Biochemist: The target is LptC from Flavobacteriaceae, a component of the lipopolysaccharide export transporter, and the binder is a nanobody.

Target sequence: MKIKFFSLIGILLLVSSCKTYTVPVESFKKQMTESDSGQLKTVEINHPGFYSQSNSNRNLNYEANSIKSIEVFDKKGNKVKLENSPKLEMRITKKDGKKNILLFDTVIVQNDTLKGARSRLIQNLTREIALIDIEKIEIQDSGKVYEYQ

Starting nanobody: QVQLVESGGGSVQAGGSLRLSCAASGRTSSLRLMAWFRQAPGKERENVAVIRFTPFPPYYAESVKGRFTISRDNAKNTVYLQMNSLKPEDTAVYYCAAIGSRNKRATDPSDYDYWGQGTQVTVSS

Where is the site?

Structural biologist: It is a surface of strands and neighboring loops, mixing polar and hydrophobic groups. All structures and binding changes here come from computation, not experiment. Numbering runs sequentially along each chain, without an antibody scheme.

Biochemist: The first trial changes the nanobody's Asn103 to Val, in CDR3. What happens?

Structural biologist: Asn103 hydrogen-bonds through its backbone to target Thr42. The variant is a poorer predicted binder than the parent, meaning the best design so far, and has no reliable pose. Branched valine may suit this backbone shape less well.

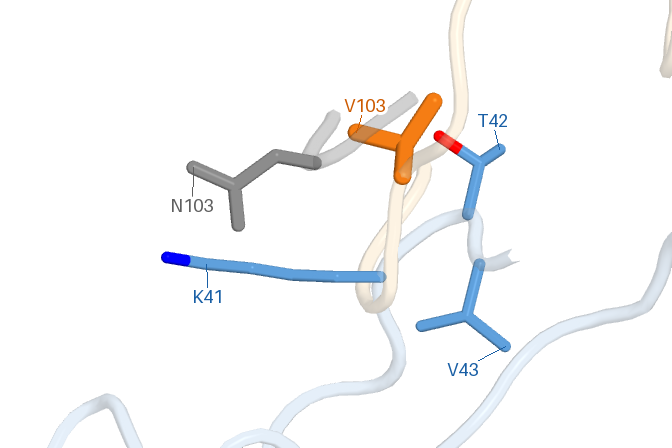
Asn103 to Val, overlaid on the parent's pose, with the old side chain gray, the new orange, and target Lys41, Thr42 and Val43 blue. In every panel, a dashed line is a polar contact in that particular model; the text follows the consensus of the predictions, so the two can differ.

Biochemist: What about Thr54 to Ser in CDR2, with Arg102 to Glu in CDR3?

Structural biologist: Thr54 rests against target Tyr62, while Arg102 touches target Glu44 and hydrogen-bonds to the Gln149 backbone. The pair is computed to be unfavorable. Its placement is uncertain; repulsion from Glu44 is plausible, but either edit could be responsible.

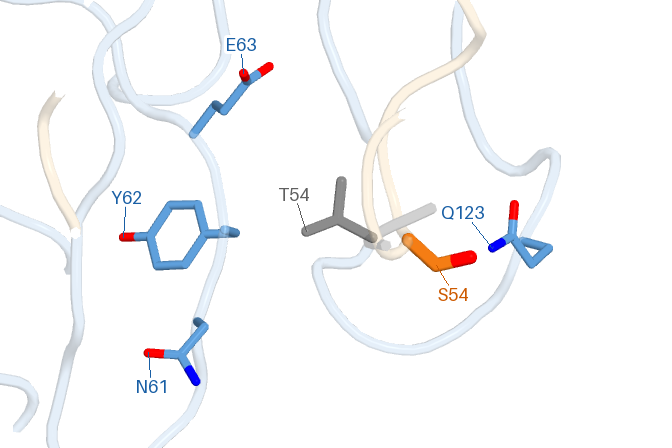
Thr54 to Ser, overlaid on the parent's pose near target Tyr62 and Glu63.

Biochemist: And Lys104 to Arg, in CDR3?

Structural biologist: The Lys104 backbone also hydrogen-bonds to target Thr42. Arginine gives a poorer predicted binder, with no dependable pose, suggesting that positive charge alone is insufficient here.

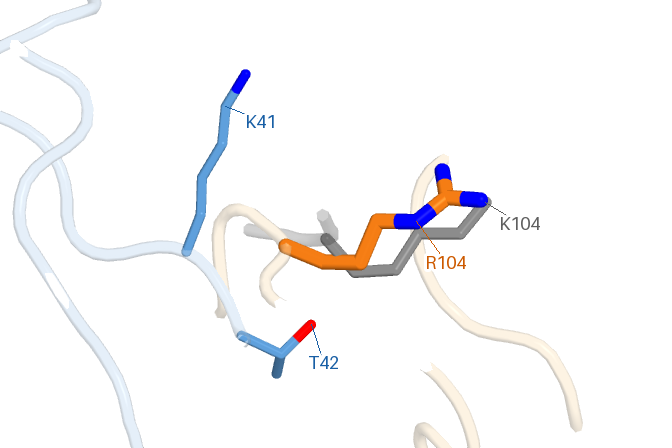
Lys104 to Arg, overlaid on the parent's pose beside target Lys41 and Thr42.

Biochemist: How about Leu33 to Gly in CDR1, plus Thr54 to Val?

Structural biologist: Leu33 grazes target Thr42 and Glu63, and Thr54 meets target Tyr62. This combination is computed to be unfavorable, and its contacts are unresolved. Glycine might loosen the loop, or the threonine hydroxyl might be missed.

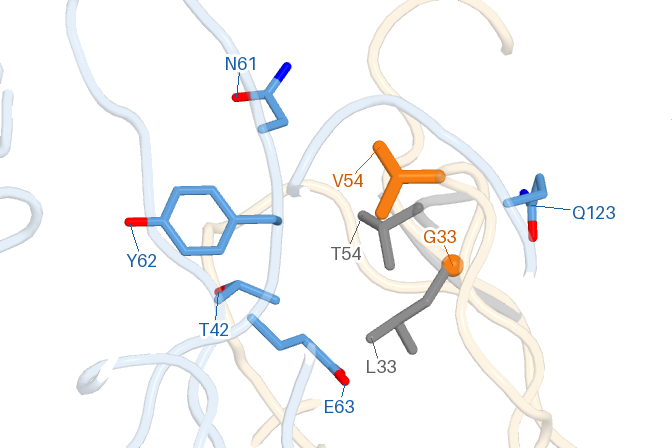
Leu33 to Gly and Thr54 to Val, overlaid on the parent's pose near target Thr42, Tyr62 and Glu63.

Biochemist: What does Lys104 to Ile do?

Structural biologist: It alters the residue whose backbone holds target Thr42, and yields a poorer predicted binder, so the starting design remains the parent. Without a trustworthy pose, the cause is unclear.

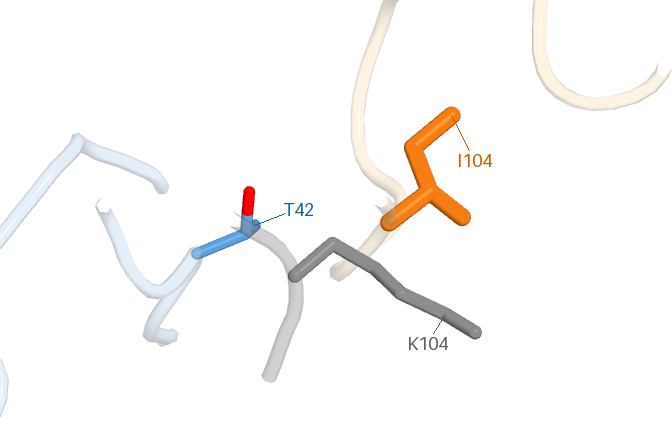
Lys104 to Ile beside target Thr42.

Biochemist: And Pro55 to Leu with Phe56 to Tyr, in CDR2?

Structural biologist: Pro55 lies against target Arg120 and Gln123, and Phe56 against target Thr106, Ala117 and Thr126. This is a better predicted binder and becomes the parent. Leu55 now covers target Thr106 and Ala117. Tyr56 contacts target Leu40, Glu63, Thr106 and Ile108, hydrogen-bonding to the backbones of Glu63 and Thr106. The loop seems to resettle with the new hydroxyl as an anchor, though neither edit is tested alone.

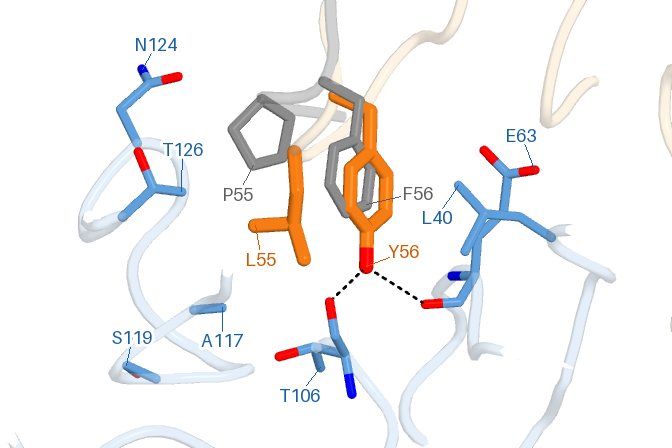
Pro55 to Leu and Phe56 to Tyr near target Leu40, Glu63, Thr106 and Ala117, with the old binder overlaid on the new pose.

Biochemist: What of Tyr59 to Asn in CDR2, with Asn103 to Tyr?

Structural biologist: Tyr59 leans on target Ser37 and Gly38, while Asn103 bonds to target Thr42. The pair is computed to be strongly unfavorable and cannot be placed reliably. Lost aromatic packing or crowding in CDR3 could contribute.

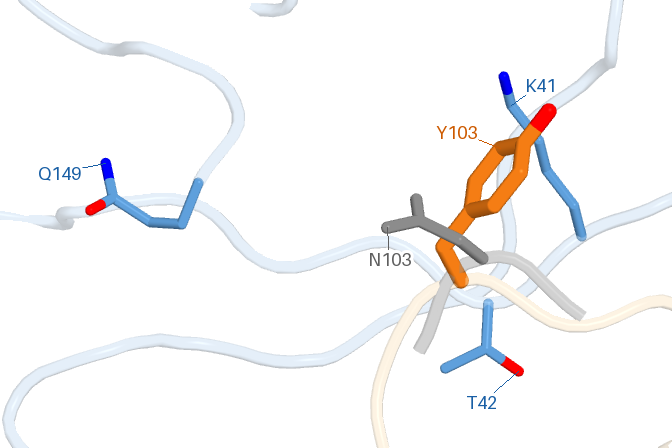
Asn103 to Tyr near target Lys41, Thr42 and Gln149.

Biochemist: Suppose the edit is Arg52 to Pro, in CDR2?

Structural biologist: Arg52 forms a salt bridge with target Glu63 and a hydrogen bond to the target's Ser37 backbone. Predicted binding is about unchanged, so the parent stays. Proline still touches Glu63, and binder Phe53 and Thr54 gain hydrogen bonds to it, perhaps offsetting the lost interactions.

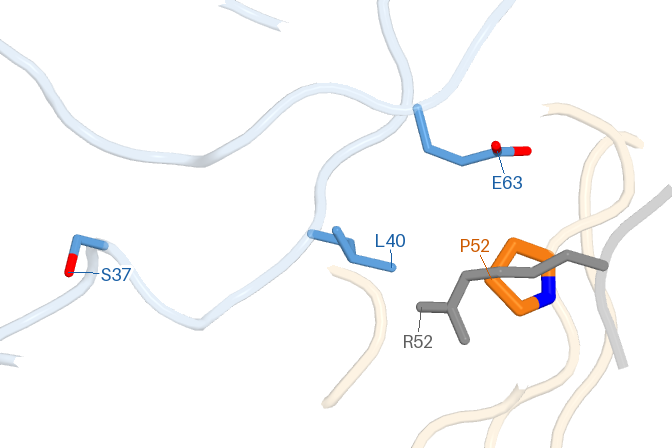
Arg52 to Pro with target Ser37, Leu40 and Glu63.

Biochemist: And Arg32 to Val, in CDR1?

Structural biologist: On the target, Arg32 touches Thr42, hydrogen-bonds to Asn61 and the Val43 backbone, and pairs with Glu44. The edit is computed to be favorable and is carried forward. Val32 nestles against target Thr42, Asn61 and Tyr62. Compact packing may be worth more here than polar bonds that require immobilizing and desolvating an arginine.

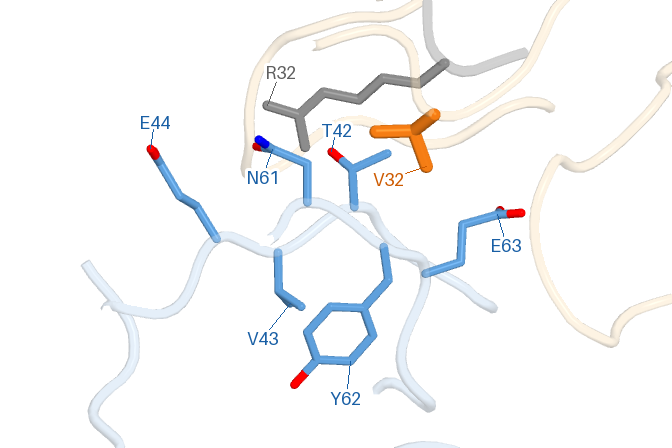
Arg32 to Val among target Thr42, Glu44, Asn61 and Tyr62.

Biochemist: What follows from Phe53 to Arg with Leu55 to His, in CDR2?

Structural biologist: The Phe53 backbone bonds to target Gln123, and Leu55 sits against target Thr106, Gly116, Ala117 and Thr126. The result is a better predicted binder and the new parent. Arg53 touches Gln123 and hydrogen-bonds to the target backbone at Ser119 and Ile122. His55 keeps similar packing, reaches target Lys115 and bonds to the Thr106 backbone. Satisfying these backbone groups probably helps, but the credit cannot be divided.

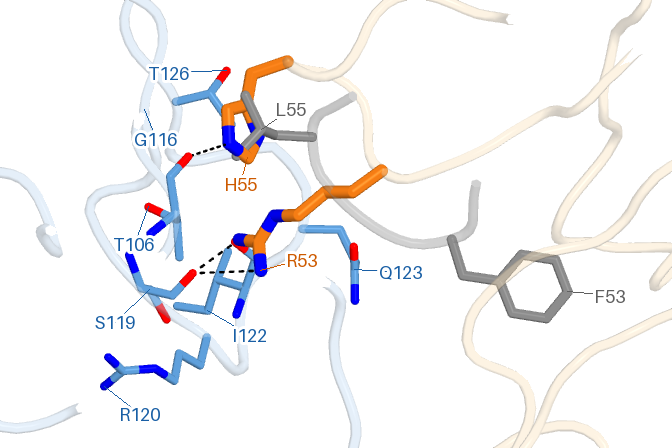
Phe53 to Arg and Leu55 to His near target Thr106, Ser119, Ile122 and Gln123.

Biochemist: How about Arg53 to Thr with Asn103 to Ser?

Structural biologist: Arg53 holds the target's Ser119 and Ile122 backbones, and Asn103 holds target Thr42. This variant is a much poorer predicted binder. Thr53 bonds to target Gln123 instead, Ser103 loses the backbone-to-backbone bond with Thr42, and CDR1 loses some packing. Both anchoring regions may weaken together.

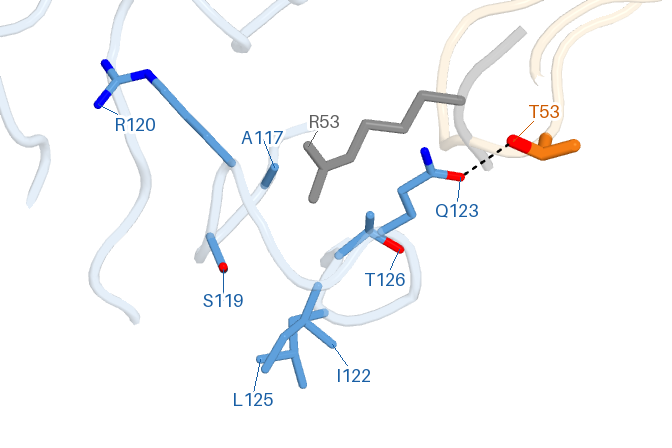
Arg53 to Thr near target Ser119, Ile122 and Gln123.

Biochemist: And Arg52 to Lys, with Gly100 to Phe in CDR3?

Structural biologist: Arg52 contacts target Leu40 and pairs with target Glu63, while Gly100 only brushes target Asn61. Together the edits are computed to be very unfavorable, leaving no convincing pose. Since proline is tolerated at 52 in an earlier parent, phenylalanine's bulk is a suspect, though unproven.

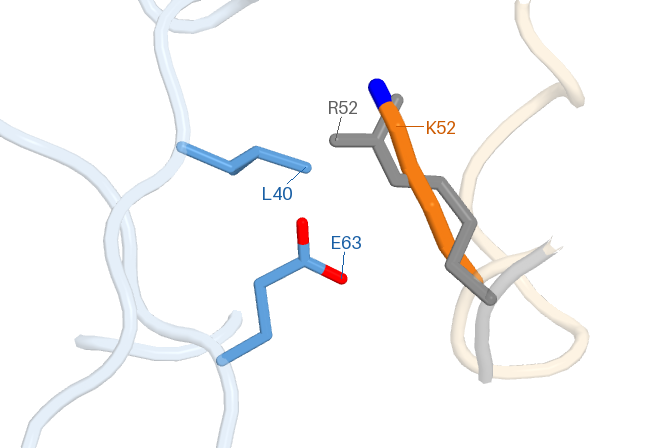
Arg52 to Lys beside target Leu40 and Glu63.

Biochemist: What about Val32 to Tyr with Arg52 to Gln?

Structural biologist: Val32 fits against target Thr42, Asn61 and Tyr62, and Arg52 bridges to target Glu63. The outcome is a far poorer predicted binder of uncertain placement. Tyrosine may fit badly, and neutral glutamine cannot keep the salt bridge.

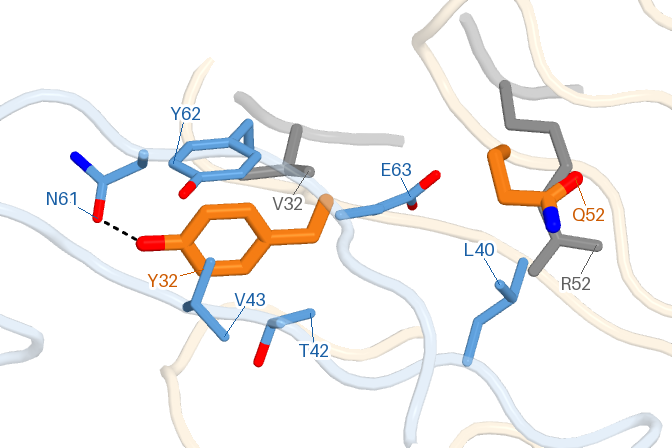
Val32 to Tyr and Arg52 to Gln near target Thr42, Tyr62 and Glu63.

Biochemist: And Lys104 to Gln?

Structural biologist: Here Lys104 both packs against and hydrogen-bonds to target Thr42. The edit is computed to be strongly unfavorable. Gln104 makes no lasting contact, binder Ser101 loses its bond to Thr42, and binder Arg102 loses packing against target Val43 and Glu44. Lysine may support the loop's shape in a way that arginine, isoleucine and glutamine do not, though the contacts don't show how.

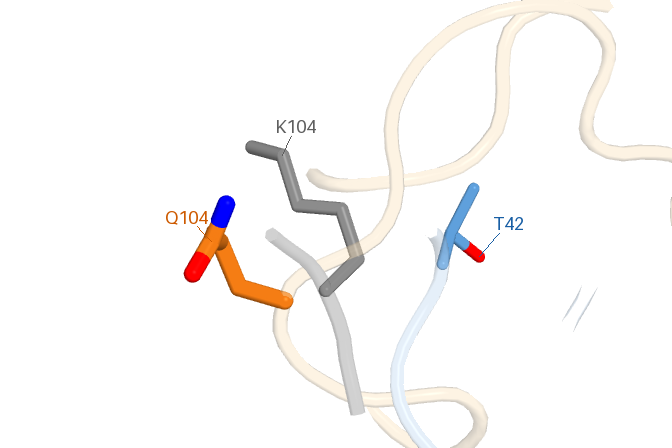
Lys104 to Gln beside target Thr42.

Biochemist: What does Ser101 to Thr do, in CDR3?

Structural biologist: Ser101 bonds through its backbone to target Thr42. Predicted binding stays roughly level, and the parent is retained. Thr101 keeps that bond, so the extra methyl appears to be accommodated.

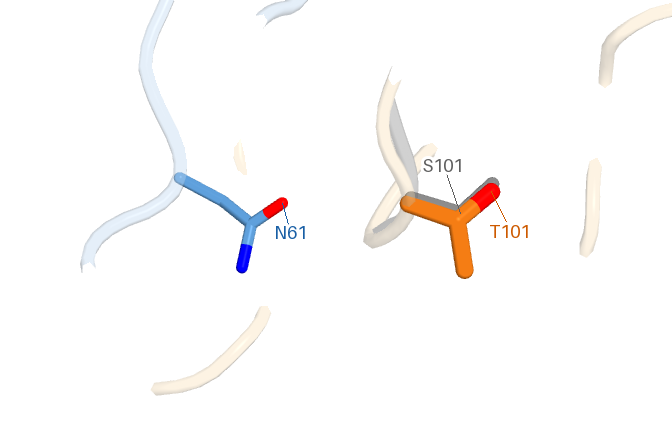
Ser101 to Thr near target Asn61.

Biochemist: Which design is best overall?

Structural biologist: The one carrying Arg32 to Val, Phe53 to Arg, Pro55 to His and Phe56 to Tyr. It is a far better predicted binder than the start, with a confidently modelled interface.

Its sequence: QVQLVESGGGSVQAGGSLRLSCAASGRTSSLVLMAWFRQAPGKERENVAVIRRTHYPPYYAESVKGRFTISRDNAKNTVYLQMNSLKPEDTAVYYCAAIGSRNKRATDPSDYDYWGQGTQVTVSS

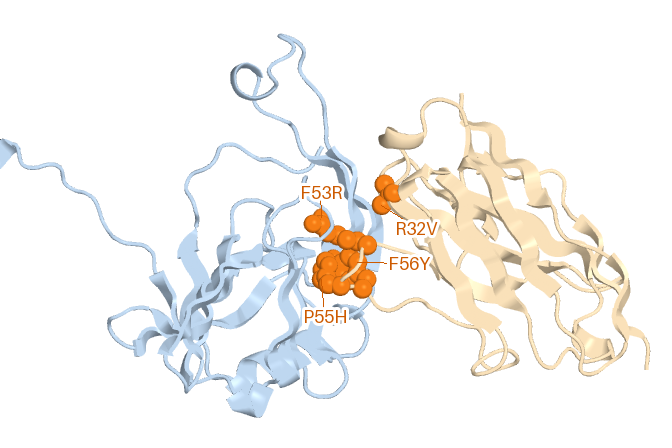
The final complex, with the target pale blue, the binder pale orange and side chains that differ from the start as orange spheres.

Biochemist: So what does this target want from a binder?

Structural biologist: The predictions favor CDR2 side chains that pack while hydrogen-bonding to the target's backbone, namely Arg53, His55 and Tyr56, although each arrives in a paired edit. In CDR1 they favor compact, nonpolar valine at 32. Arg52 complements target Glu63, but that salt bridge appears replaceable in at least one setting.

They also favor preserving binder residues 101 to 104, whose backbone grips target Thr42. Serine or threonine serves at 101, while Asn103 and Lys104 are best left alone. With less certainty, because the evidence comes from paired edits, they argue against an acid at 102, glycine at 33, and large aromatic rings at 32 or 100.